Engineer: The target is a Nudix hydrolase domain-containing protein from Halobacteria.

Target sequence: MHPQRATYVKKACAYITRNGSELLVFEGPGHDGLQIPKGTVEPGEQPRVAVQREAVEESGLASFKGLQHIATDVWNRRESPPKRYVRSFYHLPVHEPRDHWVHTVTGTGEERGAEFEFSWLDLPTDATFALDLDDYVHSLTRPAEATTAGDVAAD

Starting minibinder: DEDNTVFVTSDGVIVDENGNVLMDAEELIELDEEDFDDFFDENFDGSLNFRGVTTDDPEEMRERLREFIRELRERRRQ

Predicted structure:
Amino acid sequence: MHPQRATYVKKACAYITRNGSELLVFEGPGHDGLQIPKGTVEPGEQPRVAVQREAVEESGLASFKGLQHIATDVWNRRESPPKRYVRSFYHLPVHEPRDHWVHTVTGTGEERGAEFEFSWLDLPTDATFALDLDDYVHSLTRPAEATTAGDVAAD
Amino acid sequence: DEDNTVFVTSDGVIVDENGNVLMDAEELIELDEEDFDDFFDENFDGSLNFRGVTTDDPEEMRERLREFIRELRERRRQ
């Protein structure tokens, strides 16, 4: 019997922003804290394609002004049996004048038919996110040098 | 260039830009030198992203990966 590699599930996660300073978030059933659009990358699908599909399905947004890879990591889902997620985070700037809306999730996933309530969160933030979804939010505040020691890009 | 970026996670999982796992920590710590060289040559022909820092210098990539494997082996003893 060969030792088996752990099971990995590919997830695509969307940091959708407007005006360079606001992050699209929602609250949904099952988790304490803010969430972002995310979902499982389908077999044969690239993560950059999956993130756009999930963003449309979960938020109802139709188009984005760009797509930039932010980070890829492995996140351990603390459940039984344990699962490991290969998470790919993307930045998707958008033009969206609505400050709040409710969208009924489309597609074929487990959350189909759920109602997600969307709003905008000013960056930078100390808000509580579910599932460590805020792990790379700090990369969205002001360009690459925003994290230099002793300097905060809030001005 | 960025098409061949390989990501190394803090847990010792090596993934390509499409999220495919190339090797995990248990496999990494078992590599002998010949298998390490083969794995490196086959997969690290572009860039390495390690904890957010990207490099494309093959000697630097190899050195960082070897050092990381030593670190993983130390962690397993704890």

Analyst: All structures and outcomes here are computed predictions, untested by experiment.

Engineer: How does T9R with V21N compare with the starting binder? Its strand residue T9 packs against target D73 and V74, while its loop residue V21 contacts target R5 and Y8, with a backbone hydrogen bond to R5.

Analyst: It probably underperforms by a wide margin. The mutant has no reliable placement on the target, and the two effects can't be separated. The parent sequence stays.

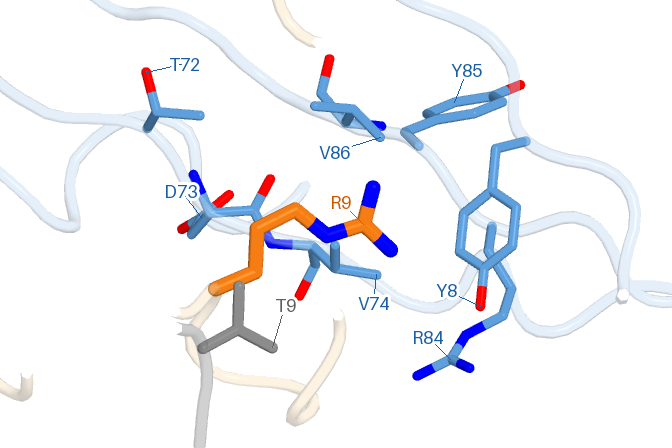
T9R overlaid on the earlier pose near target D73 and V74, with the old side chain gray, the new one orange and target residues blue. These views use one predicted model apiece and draw its polar contacts as dashes; the description keeps to bonds found in a majority of the models.

Engineer: Does V21S alone, at that contact with target R5 and Y8, weaken or strengthen binding?

Analyst: It sharply weakens predicted binding, and no clear pose emerges. Small, polar serine probably can't replace valine's nonpolar packing against the Y8 ring.

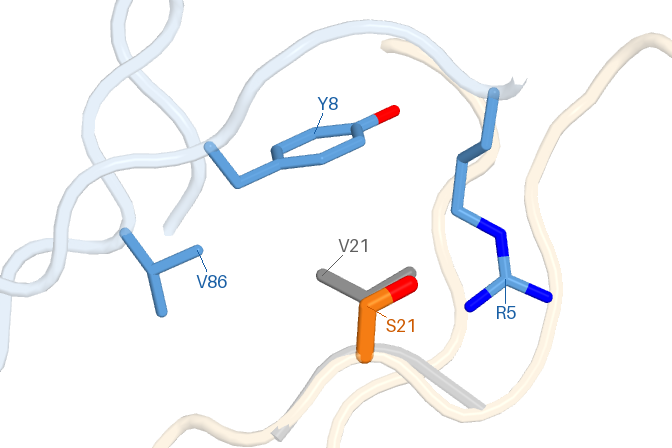
V21S overlaid on the earlier pose near target R5, Y8 and V86.

Engineer: Binder loop residue D24 only grazes target R5, A6 and Y8. Would I regret ordering D24S?

Analyst: Probably; predicted binding gets worse. The pose is uncertain, but aspartate's negative charge may help near the positive R5 even with little direct contact.

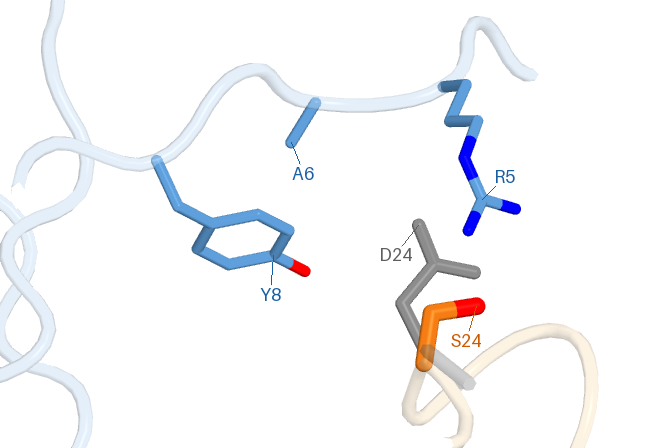
D24S beside target R5, A6 and Y8.

Engineer: Binder strand residue F7 rests against target H69 and T72, and binder loop residue N18 brushes target K10, Q46 and P47. Does F7Q with N18W leave binding unchanged?

Analyst: Yes, roughly, in the prediction, so neither is kept. Q7 hardly reaches H69 and T72, while W18 packs against target E45 and Q46 and makes a backbone hydrogen bond to K10. A loss and a gain may cancel.

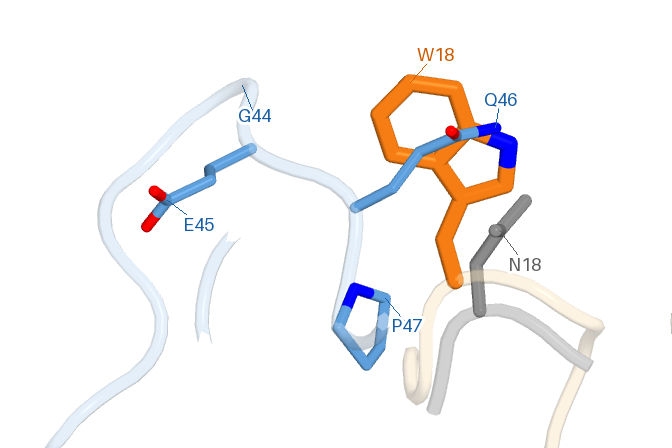
N18W beside target E45, Q46 and P47.

Engineer: Is binding gained or reduced with T9F and V13Y? Binder T9 meets target D73 and V74, and V13, on the binder's second strand, meets target Y8 and V74.

Analyst: Predicted binding is reduced, with no dependable pose. Two aromatic rings may crowd the surface around V74, though either mutation could be responsible.

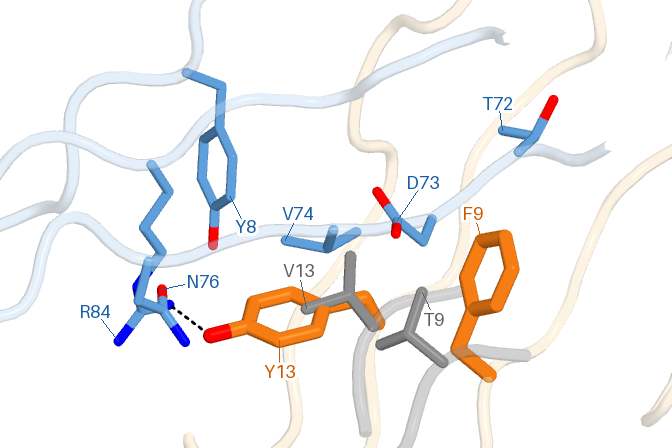
V13Y and T9F beside target Y8, D73 and V74.

Engineer: Binder loop residue E17 lightly touches target P47. Does E17W make a weaker binder?

Analyst: A stronger one, the prediction says, and E17W joins the parent sequence. W17 packs against target H69, which binder F7 also contacts. Its broad ring likely offers the histidine a packing surface that glutamate lacks.

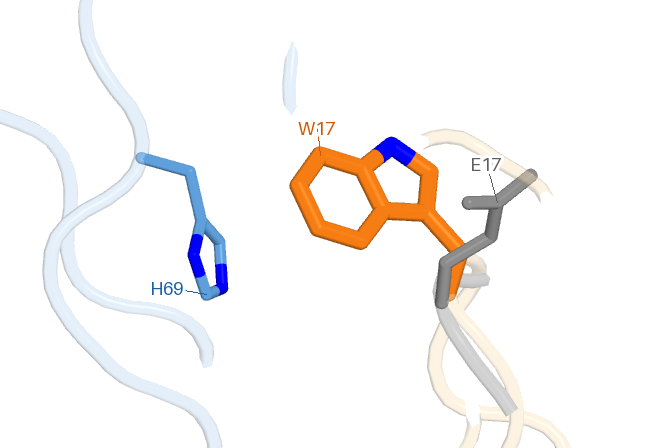
E17W beside target H69.

Engineer: Evaluate F7L with N20F against the new parent sequence. Binder F7 lies against target H69 and T72, and binder loop residue N20 hydrogen-bonds to target K10.

Analyst: It probably underperforms badly, and its placement is unresolved. Phenylalanine's side chain can't hydrogen-bond to lysine, which may explain the drop, but losing the ring at position 7 could also matter.

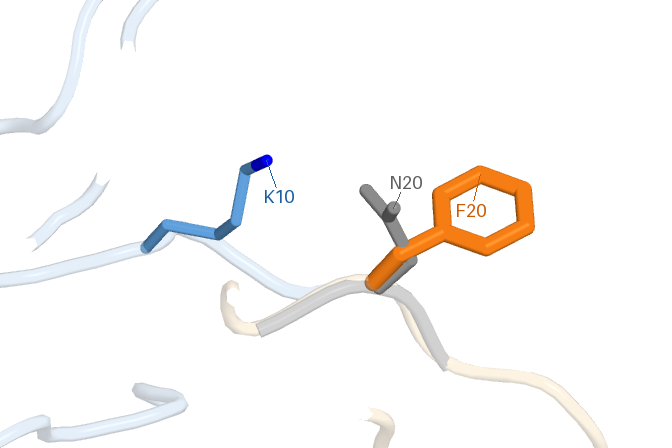
N20F overlaid on the earlier pose near target K10.

Engineer: Binder V21 packs against target Y8. Does V21I weaken or strengthen binding?

Analyst: It greatly weakens modelled binding, leaving no trustworthy pose. Isoleucine adds just one carbon, so being nonpolar isn't enough. Since serine also fares poorly, the site seems to need valine's size and shape.

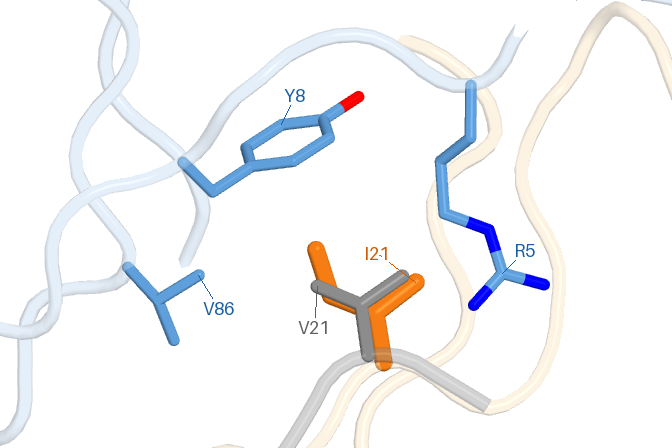
V21I beside target R5, Y8 and V86.

Engineer: Neither L48, on the binder's third strand, nor its loop residue G52 makes lasting target contact. Would I regret ordering L48M with G52M?

Analyst: No, predicted binding improves greatly, and both enter the parent sequence. M52 reaches target A71 and Y136, while M48 still has no consistent contact. A flexible, nonpolar side chain covering new surface is the likely reason, though neither mutation is tested alone.

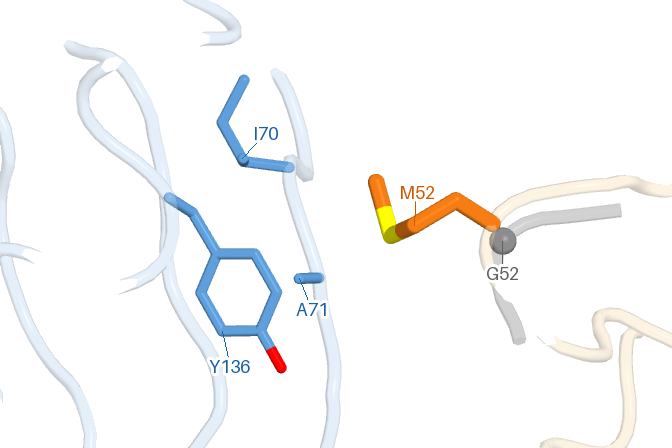
G52M beside target I70, A71 and Y136.

Engineer: V15, on the binder's second strand, packs against target V86, and E27, on its first helix, forms a salt bridge with target R5. Does V15R with E27D leave binding unchanged?

Analyst: No, computed binding falls steeply, with no settled pose. Arginine puts bulk and charge at a nonpolar contact, and the shorter aspartate may not reach R5. Either could account for it.

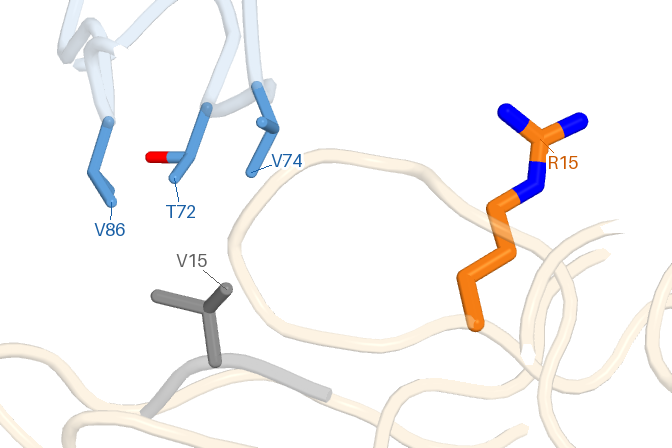
V15R overlaid on the earlier pose near target T72, V74 and V86.

Engineer: Is binding gained or reduced with T9N and E42L? Binder T9 contacts target D73 and V74, while E42, on the binder's second helix, has no regular target partner.

Analyst: It's predicted to be much reduced, and the new contacts are uncertain. Asparagine lacks threonine's beta branching, which suits a strand and may help it fit V74. An effect of E42L on the fold can't be excluded.

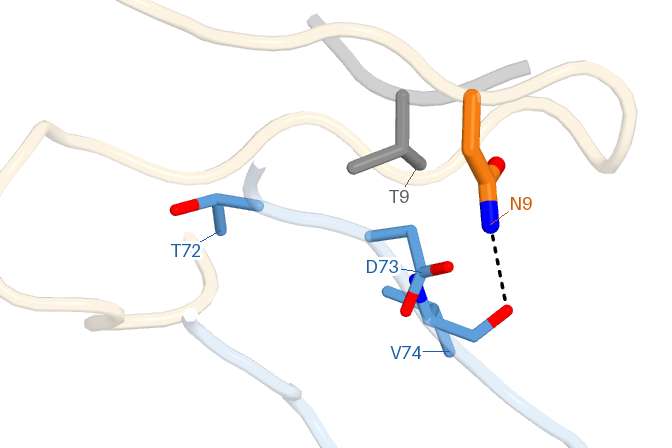
T9N beside target T72, D73 and V74.

Engineer: Binder W17 leans on target H69, and binder E27 pairs with target R5. Does W17D with E27F make a weaker binder?

Analyst: Yes, far weaker in the prediction, without a reliable pose. The mutant gives up both a packing ring and the charge for a salt bridge, and both losses plausibly contribute.

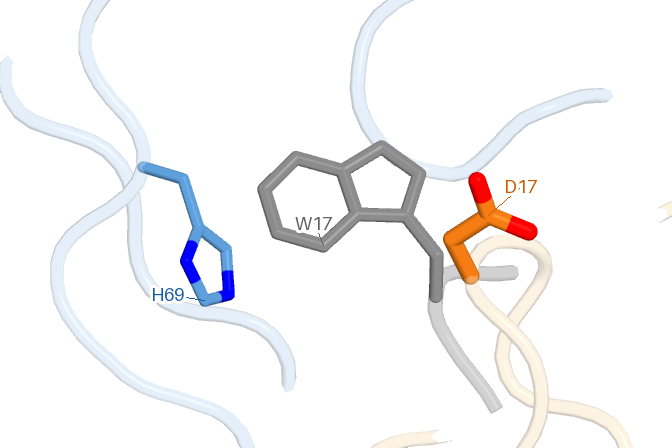
W17D beside target H69.

Engineer: In the binder's loops, G19 skims target K10 and V86, and D24 skims target R5 and Y8. How does G19L with D24F compare with the parent sequence?

Analyst: It probably does far worse, and can't be placed with confidence. Glycine may permit a tight turn or close approach that leucine obstructs. D24S already suggests a cost to losing the aspartate.

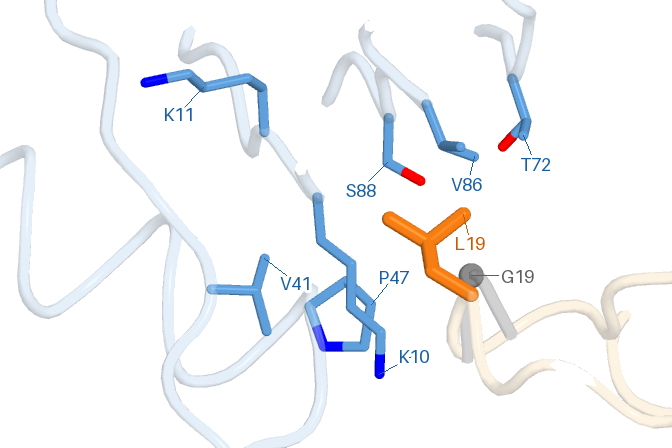
G19L beside target K10, P47 and V86.

Engineer: Binder loop residue D11 hydrogen-bonds to target N76. Binder N18 now packs against target P47 and makes a backbone hydrogen bond to target K10. Does D11L with N18D weaken or strengthen binding?

Analyst: It strengthens predicted binding, and both are carried forward. L11 trades the N76 bond for packing against target V74, while D18 keeps the K10 bond but loses the P47 packing. The gain could come from covering the nonpolar V74, from a negative charge near K10, or both.

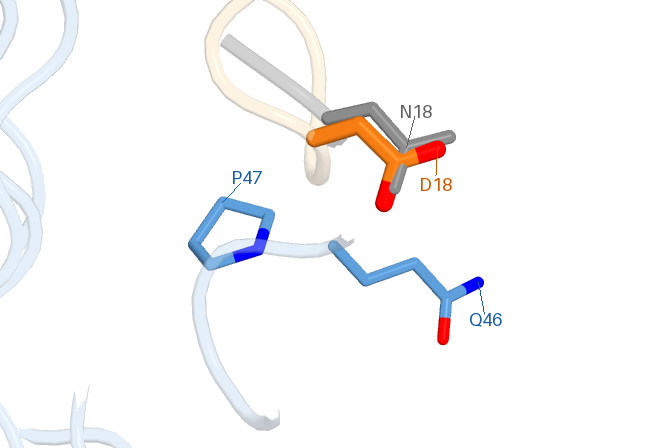
N18D beside target Q46 and P47.

Engineer: Would I regret ordering F7S with M23V? Binder F7 covers target H69 and T72, and binder loop residue M23 just reaches target R5.

Analyst: Probably; modelled binding gets much worse. S7 hydrogen-bonds to the T72 backbone, and V23 has no stable contact. The binder shifts, gaining a salt bridge from its E2 to target R48 but losing the one from its E27 to target R5. The new polar contacts apparently don't make up for the losses.

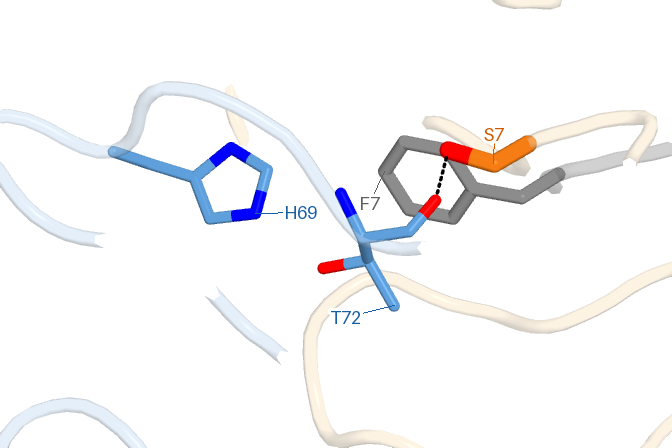
F7S beside target H69 and T72.

Engineer: Binder W17 sits against target H69. Does reverting it with W17E leave binding unchanged?

Analyst: No, predicted binding goes down, so W17 stays. E17 only brushes target P47. This mirrors E17W and supports the value of a ring against H69.

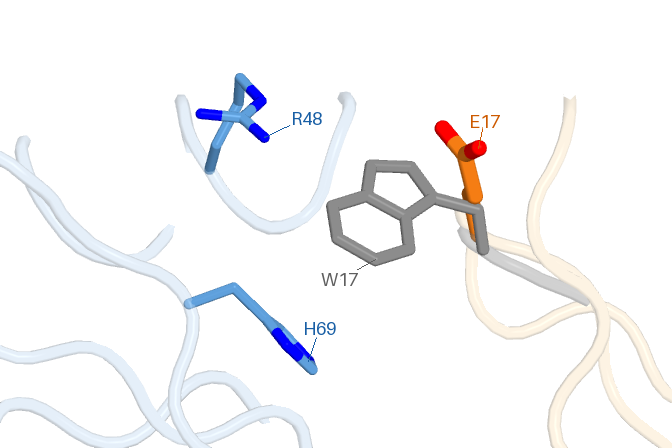
W17E beside target R48 and H69.

Engineer: Binder F7 contacts target H69 and T72, and binder L11 contacts target V74. Is binding gained or reduced with F7Y and L11N?

Analyst: Greatly reduced, according to the prediction. Y7 keeps both packing partners, and N11 hydrogen-bonds to the V74 backbone. Losing leucine's packing or accommodating tyrosine's hydroxyl may be costly, but the contacts don't explain so large a drop.

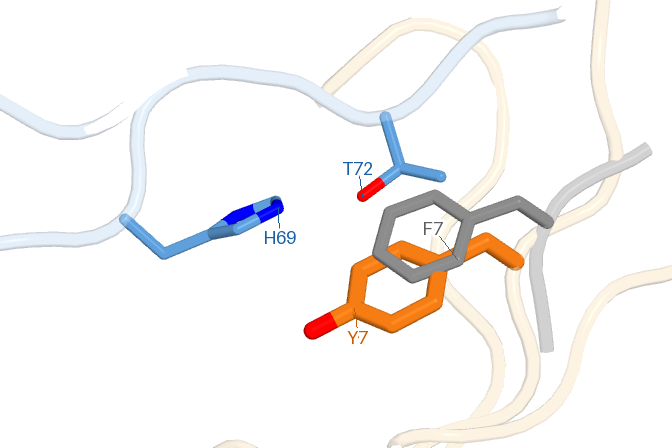
F7Y beside target H69 and T72.

Engineer: Does T9Y alone, where the binder meets target D73 and V74, make it weaker?

Analyst: Yes, it's expected to bind far more weakly, and no clear pose emerges. Mutants carrying arginine, phenylalanine or asparagine here also lose ground, although each has a second mutation. Together they suggest a need for threonine's compact, branched shape.

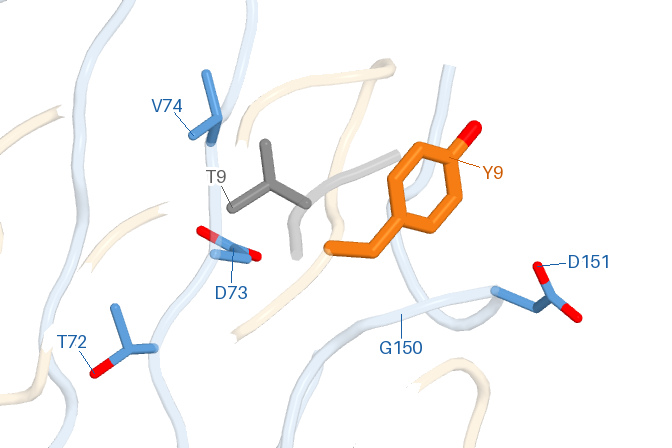
T9Y beside target T72, D73 and V74.

Engineer: Which design comes out best overall?

Analyst: The one carrying D11L, E17W, N18D, L48M and G52M. It's predicted to bind far better than the start, with a confidently modelled interface.

Its sequence: DEDNTVFVTSLGVIVDWDGNVLMDAEELIELDEEDFDDFFDENFDGSMNFRMVTTDDPEEMRERLREFIRELRERRRQ

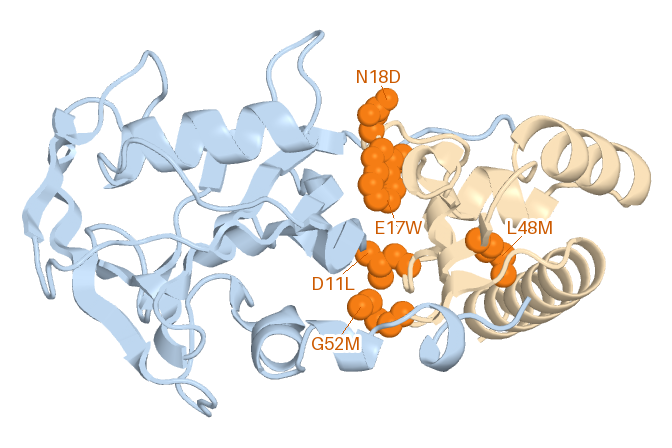
The final complex, with the target pale blue, the binder pale orange and side chains that differ from the start as orange spheres.

Engineer: What does this target want from a binder?

Analyst: The predictions favor compact, beta-branched side chains at binder T9, V13, V15 and V21, against the surface formed by target Y8, D73, V74 and V86. Single mutations support this at positions 9 and 21, while the evidence for 13 and 15 comes from pairs.

Around that core, they favor larger nonpolar side chains: binder F7 on target H69 and T72, W17 on target H69, L11 on target V74, and M52 on target A71 and Y136. Of these, only W17 has its benefit isolated, and F7Q is tolerated alongside N18W. The target's positive residues appear to suit acidic or polar partners, with binder E27 and D24 near R5, and binder D18 and N20 near K10.

The predictions argue against enlarging the core residues or making them more polar, removing the acids near target R5, and, less certainly, adding bulk at binder G19 or N20. New packing looks most promising from loop positions that make little contact, provided it doesn't sacrifice a useful charge or turn.